User: Which surface does this 63-residue minibinder cover on its target, a DNA-binding transcriptional regulator of the ArsR family?

Target: MARAATTTDAFNAIAEPRRREILDLLSGGERAVNDLVSALGLAQPQVSKHLRVLREVGLVDVRDEGRQRLYRMNGGPLKPIHDWVRRYEQLWEERFELLDEVLAEMKEEEDEHDGEPHGGADAAQ

Starting binder: SKKKIKILEELLEEIEREFEYNSEEFKNTSDPREKVINEIEMYILIKFIKKIKKLIKKLEKKQ

Predicted starting complex, target first:
Amino acid sequence: MARAATTTDAFNAIAEPRRREILDLLSGGERAVNDLVSALGLAQPQVSKHLRVLREVGLVDVRDEGRQRLYRMNGGPLKPIHDWVRRYEQLWEERFELLDEVLAEMKEEEDEHDGEPHGGADAAQ
Amino acid sequence: SKKKIKILEELLEEIEREFEYNSEEFKNTSDPREKVINEIEMYILIKFIKKIKKLIKKLEKKQ
Repeated sequence: MARAATTTDAFNAIAEPRRREILDLLSGGERAVNDLVSALGLAQPQVSKHLRVLREVGLVDVRDEGRQRLYRMNGGPLKPIHDWVRRYEQLWEERFELLDEVLAEMKEEEDEHDGEPHGGADAAQ
Repeated sequence: SKKKIKILEELLEEIEREFEYNSEEFKNTSDPREKVINEIEMYILIKFIKKIKKLIKKLEKKQ
């Protein structure tokens, strides 16, 4: 039975909030499983399952140090997510900035229609 | 000023409709990738909703 590889990617891996918390903790440095268990307040089997998912997509690497295994974050697989978020954010930023321009133009029109001549209007000569 | 507030309220309604759409998609999808995408979109939309509401309040105080 063929497994669908596309169902295990970086988007899938970060869909679980607890896995995002793990990545946040690892962004500050390598940690053993027991450190993650303590910080998250989860049972060790739950943390281990999350780490396995993160390892499968390359977001987490592991190395042995003596009798313990140290996990570290590898941010490379996050780039497609970052690029997508940036593009989506820019769509709304552009709309908001355009609206500011429209509001500024309307303010100028309102000042002209107040019917009061401004001496400052001819000061630029 | 009343014109500026009206324009902002129309944009706010549009963004709130987009947020509601994403919220319904989040609830209805079983695809984990779609869930995280909807969640990110909702986070971004909430940011802009807050900005627009703040701007409306500033303009209302000037009136």

Advisor: It covers a long, largely hydrophobic strip. Binder helix 2 runs from the target's F11, I14 and A15 across W84, Y88, W92 and F96, while helix 1 meets W92, R95, L99, L103 and M106. Nothing here is measured: every structure and every effect on binding is a model's prediction.

User: The starting binder is our working design, and the swaps are all in the binder. The first trial is R33K+E41V. R33 forms a salt bridge with the target's D9 and rests on F11, while E41 lies against W84 and Y88. Is the pair favourable or unfavourable?

Advisor: Unfavourable, by prediction. The variant has no reliable pose. Lysine may reach D9 less well, or valine may be too short to cover the aromatic rings, but the effects cannot be separated.

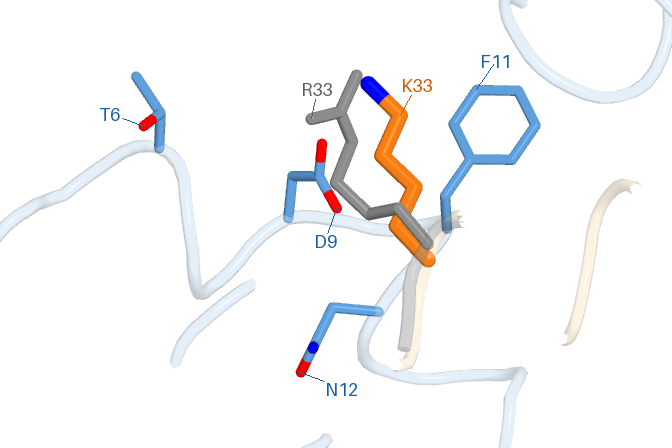
R33K near target D9, F11 and N12, with the variant laid onto the earlier pose, the old side chain gray, the new one orange and target residues blue. Throughout, dashed lines are the polar contacts of just the one model drawn; the description keeps to bonds found in a majority of the models.

User: I37 nestles against the target's F11 and W84. Give me a call on I37Q: keep, cut or indifferent?

Advisor: Cut; predicted binding worsens. The binder's placement becomes uncertain. In this setting, a polar amide may be a poor substitute for a hydrocarbon between two rings.

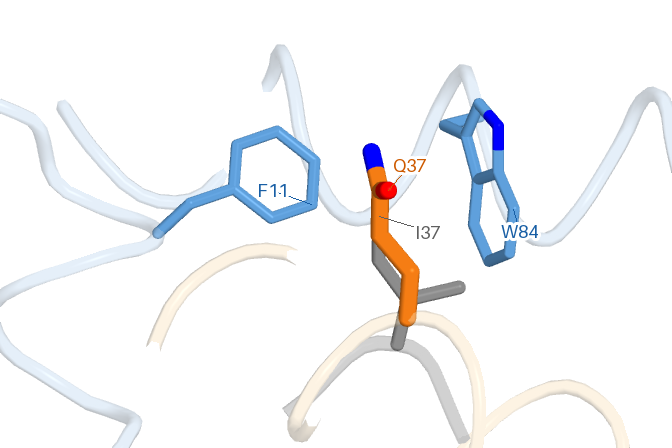
I37Q with target F11 and W84.

User: Does I37Y, at that same contact with F11 and W84, reduce the binder's hold?

Advisor: Yes, the predicted hold is reduced, again without a dependable pose. Tyrosine's bulky, rigid ring may not fit where isoleucine does.

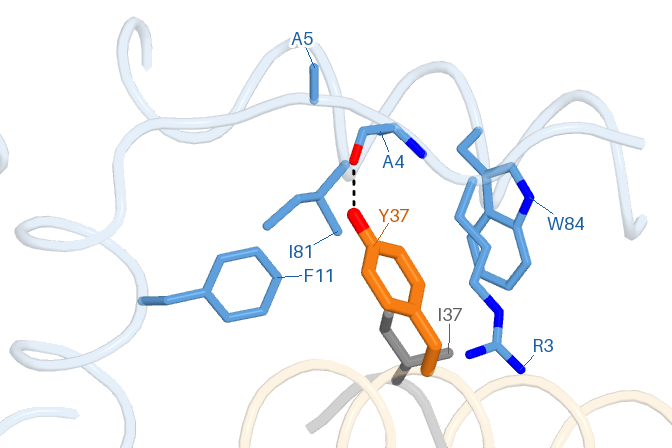
I37Y among target A4, A5, F11, I81 and W84.

User: E14, in helix 1, makes a salt bridge with the target's R95. Does E14D improve or worsen binding?

Advisor: Neither; it looks neutral in the model. D14 only grazes R95, and the binder's S1 loses its backbone hydrogen bond to E110. That suggests neither link is essential.

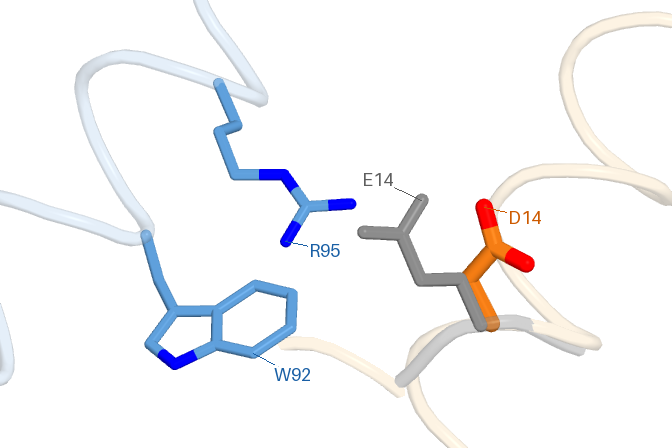
E14D beside target W92 and R95.

User: The binder's I7 touches L99 and M106, its L8 touches L99 and L103, and its F48 lies on W92 and E93. Gain, loss or no change from I7T+L8R+F48Y?

Advisor: A large predicted loss, with no trustworthy pose. All three swaps add polarity against a mostly greasy surface, which is probably costly, though none can be singled out.

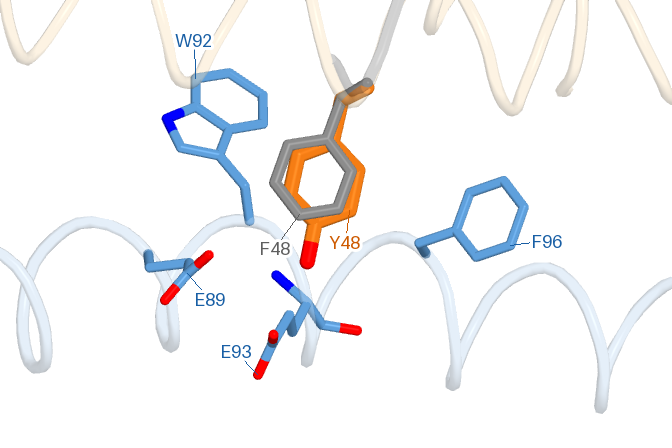
F48Y near target E89, W92, E93 and F96, with the variant laid onto the earlier pose.

User: In mid-helix 2, I44 sits against the target's Y88 and E89, and L45 against W92. Report the expected outcome of I44S+L45V.

Advisor: Likely much impaired relative to the working design. No convincing complex emerges. Both side chains shrink, which may leave the central aromatic residues poorly covered.

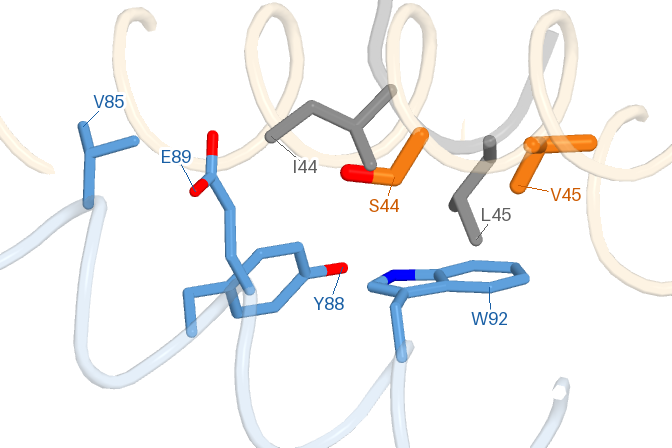
I44S+L45V with target V85, Y88, E89 and W92.

User: I7 contacts the target's L99 and M106, and E39 pairs with its R20. Is I7V+E39L favourable or unfavourable?

Advisor: Strongly unfavourable in the prediction, and the pose is unresolved. Valine trims a hydrophobic contact and leucine cannot form the salt bridge, so either or both could be responsible.

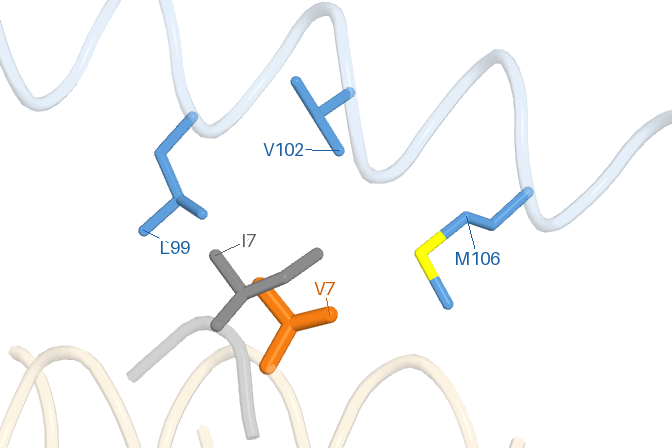
I7V near target L99, V102 and M106.

User: E41 lies along the target's W84 and Y88. Keep, cut or indifferent on E41K?

Advisor: Keep; predicted binding improves, and E41K enters the working design. K41 touches the same rings, while the binder's S1 and K4 lose contact with E110 and K107 respectively. Those contacts do not explain the gain. A long, positive side chain may simply suit electron-rich aromatic faces better than a carboxylate does.

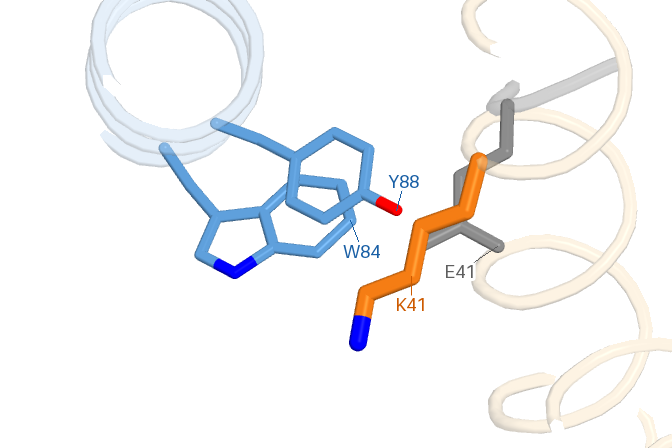
E41K against target W84 and Y88.

User: In this working design, R33 rests on the target's F11 and N12. Does R33H loosen the hold?

Advisor: Yes, the modelled hold is weaker. H33 retains F11 but not N12, although the binder's V36 and I40 pick up contact with F11. The shorter side chain may lack the reach needed in this pose.

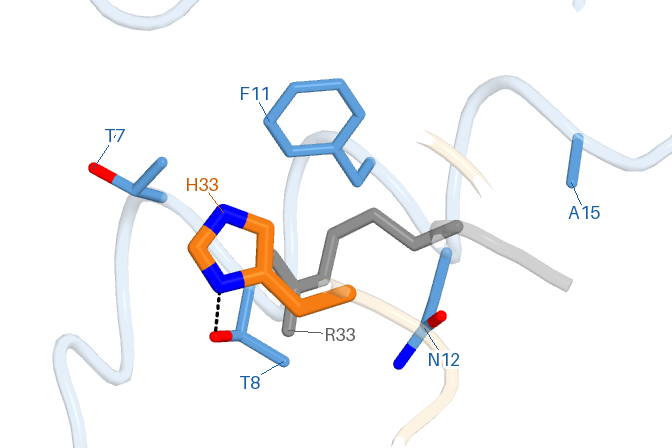
R33H near target T7, T8, F11, N12 and A15.

User: E14 now touches the target's W92 and bridges to R95, while K58 has no steady partner. Does E14D+K58P improve or worsen binding?

Advisor: Neither; the prediction is about level. D14 keeps the salt bridge, P58 stays off the target, and the binder's R33 gains contact with D9. Proline disrupts helices, but may be tolerated this near the chain's end.

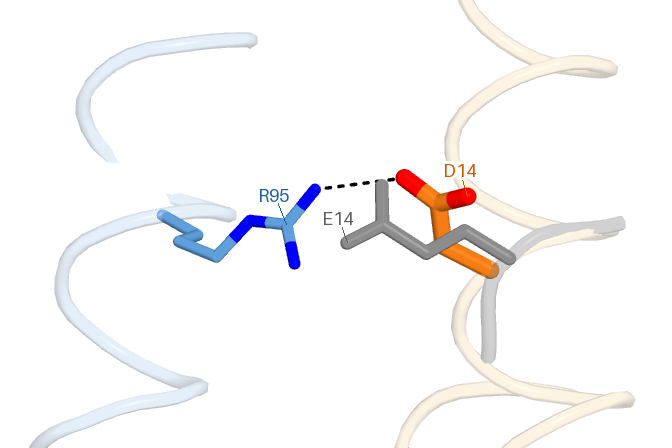
E14D with target R95, the old binder laid onto the new pose.

User: K4 just brushes the target's E105 and E109, and L45 lies on W92. Gain, loss or no change from K4R+L45K?

Advisor: A predicted loss. R4 meets L103, M106 and K107 and forms a salt bridge with E110. K45 stays on W92 and hydrogen-bonds to Y88, while the binder's I44 gains contact with W92 and E18 loses it. Repulsion between R4 and K107, or a partly buried charge at 45, may outweigh the new bonds.

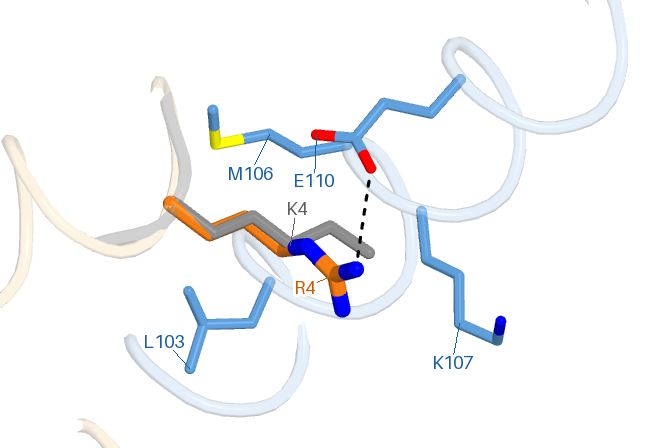
R4 from K4R near target L103, M106, K107 and E110, with the old binder laid onto the new pose.

User: K3 has no lasting contact, K4 skims the target's E105 and E109, and L55 touches L99 and L103. What is the expected outcome of K3R+K4M+L55K?

Advisor: Likely comparable to the working design. R3 reaches M106, M4 lies on L103, M106 and K107, and K55 forms a salt bridge with D100. These additions may merely offset the leucine's lost packing.

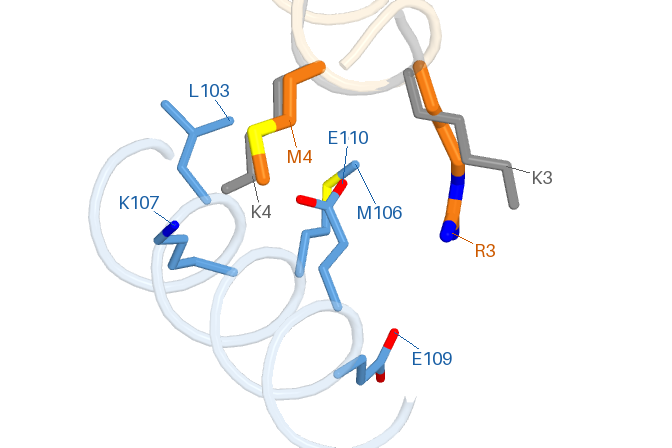
K4M and K3R near target L103, M106, K107 and E110, with the old binder laid onto the new pose.

User: K51 currently makes no steady contact with the target. Is K51R favourable or unfavourable?

Advisor: Neither; it is predicted to be neutral, so the working design stands. R51 settles on F96, but that contact alone appears to add little.

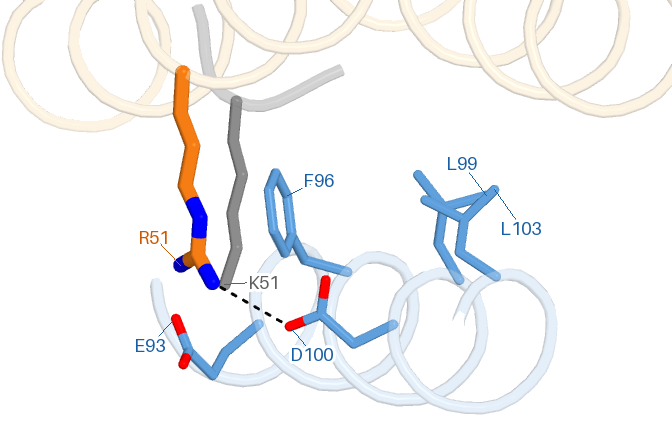
K51R near target E93, F96, L99 and D100.

User: P32, at the start of helix 2, hardly meets the target's N12 and A15. I37 sits on F11 and W84, and K51 has no regular partner. Keep, cut or indifferent on P32G+I37Q+K51R?

Advisor: Keep; computed binding improves, and all three carry forward. G32 stays marginal, Q37 lies on F11 and W84, and R51 on F96. The binder's R33 gains a backbone hydrogen bond to N12, and V36 reaches I14. Glycine may let the helix end settle differently, but no swap can take the credit. I37Q alone was unfavourable before E41K, so its effect may depend on its neighbours.

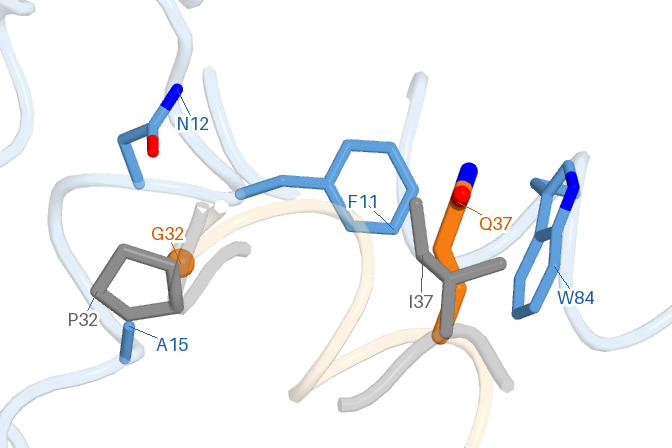
I37Q and P32G with target F11, N12, A15 and W84.

User: L11 leans on the target's R95. R33 now bridges to D9, touches F11 and makes that backbone bond to N12. Does L11Q+R33H reduce the hold?

Advisor: No, the predicted hold becomes firmer, and both join the working design. Q11 hydrogen-bonds to R95 and touches L99. H33 lies against T7, D9 and F11, hydrogen-bonding to D9. Elsewhere in the binder, G32 bonds to N12 through the backbone, K4 bonds to the backbone of L103, and L8 contacts L103. R33H alone was unfavourable earlier, so either the altered neighbours at 32 and 37 suit histidine or Q11 compensates for it.

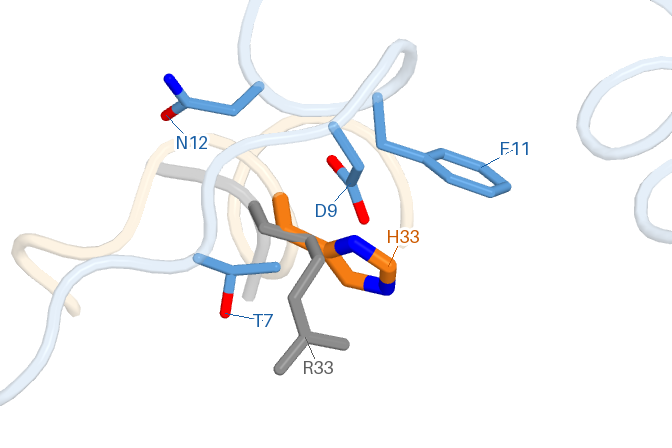
R33H with target T7, D9, F11 and N12.

User: F19 has no stable contact, V36 sits on the target's F11, I14 and A15, and L55 only grazes L103. Does F19Y+V36L+L55K improve or worsen binding?

Advisor: Neither; it looks neutral in the model and is not carried forward. Y19 stays clear of the target, L36 covers the same patch, and K55 pairs with D100. The binder's I15 gains F96 while H33 loses T7, so small changes may cancel.

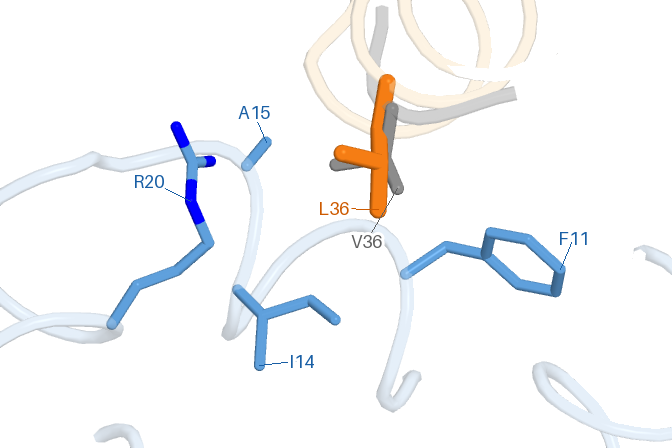
V36L near target F11, I14, A15 and R20.

User: Which design is best overall?

Advisor: The one carrying L11Q+P32G+R33H+I37Q+E41K+K51R. It is predicted to bind far better than the start, with a confidently modelled interface.

Final binder: SKKKIKILEEQLEEIEREFEYNSEEFKNTSDGHEKVQNEIKMYILIKFIKRIKKLIKKLEKKQ

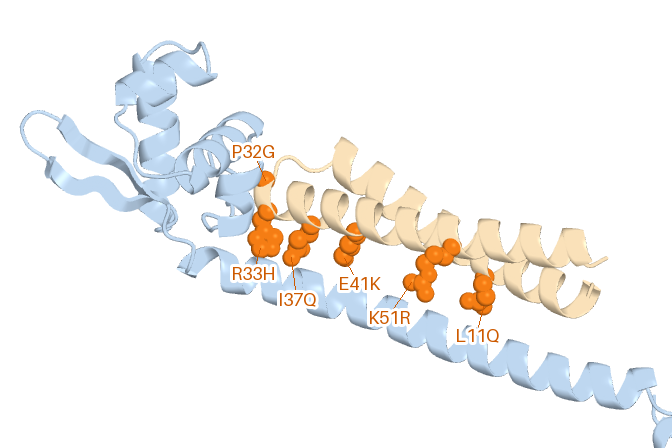
The whole final complex, with the target pale blue, the binder pale orange and side chains that differ from the start as orange spheres.

User: What does this target want from a binder?

Advisor: The predictions favour hydrophobic cover along the strip. Binder V36 and I40 cover the target's F11, I14, A15, W84 and V85. I44, L45, F48 and I52 cover Y88, W92 and F96, joined by I15 on W92, while I7 and L8 meet L99, L103 and M106. Combinations that shrink or add polarity at 7, 8, 44, 45 or 48 fare poorly, though individual blame is unresolved.

The clearest single preference is lysine over glutamate at binder position 41, against W84 and Y88. Around the target's D9, F11 and N12, the predictions favour G32, H33 and Q37 in the company of Q11, which bonds to R95. Histidine at 33 and glutamine at 37 each hurt when introduced alone, as does tyrosine at 37.

Along the edges, the best design pairs E14 with the target's R95, K47 with E89 and R51 with E93. Position 14 accepts either acidic residue, and 51 either lysine or arginine. Extra salt bridges to D100 or E110 come with no predicted gain in the combinations tried, so avoid trading hydrophobic packing for them.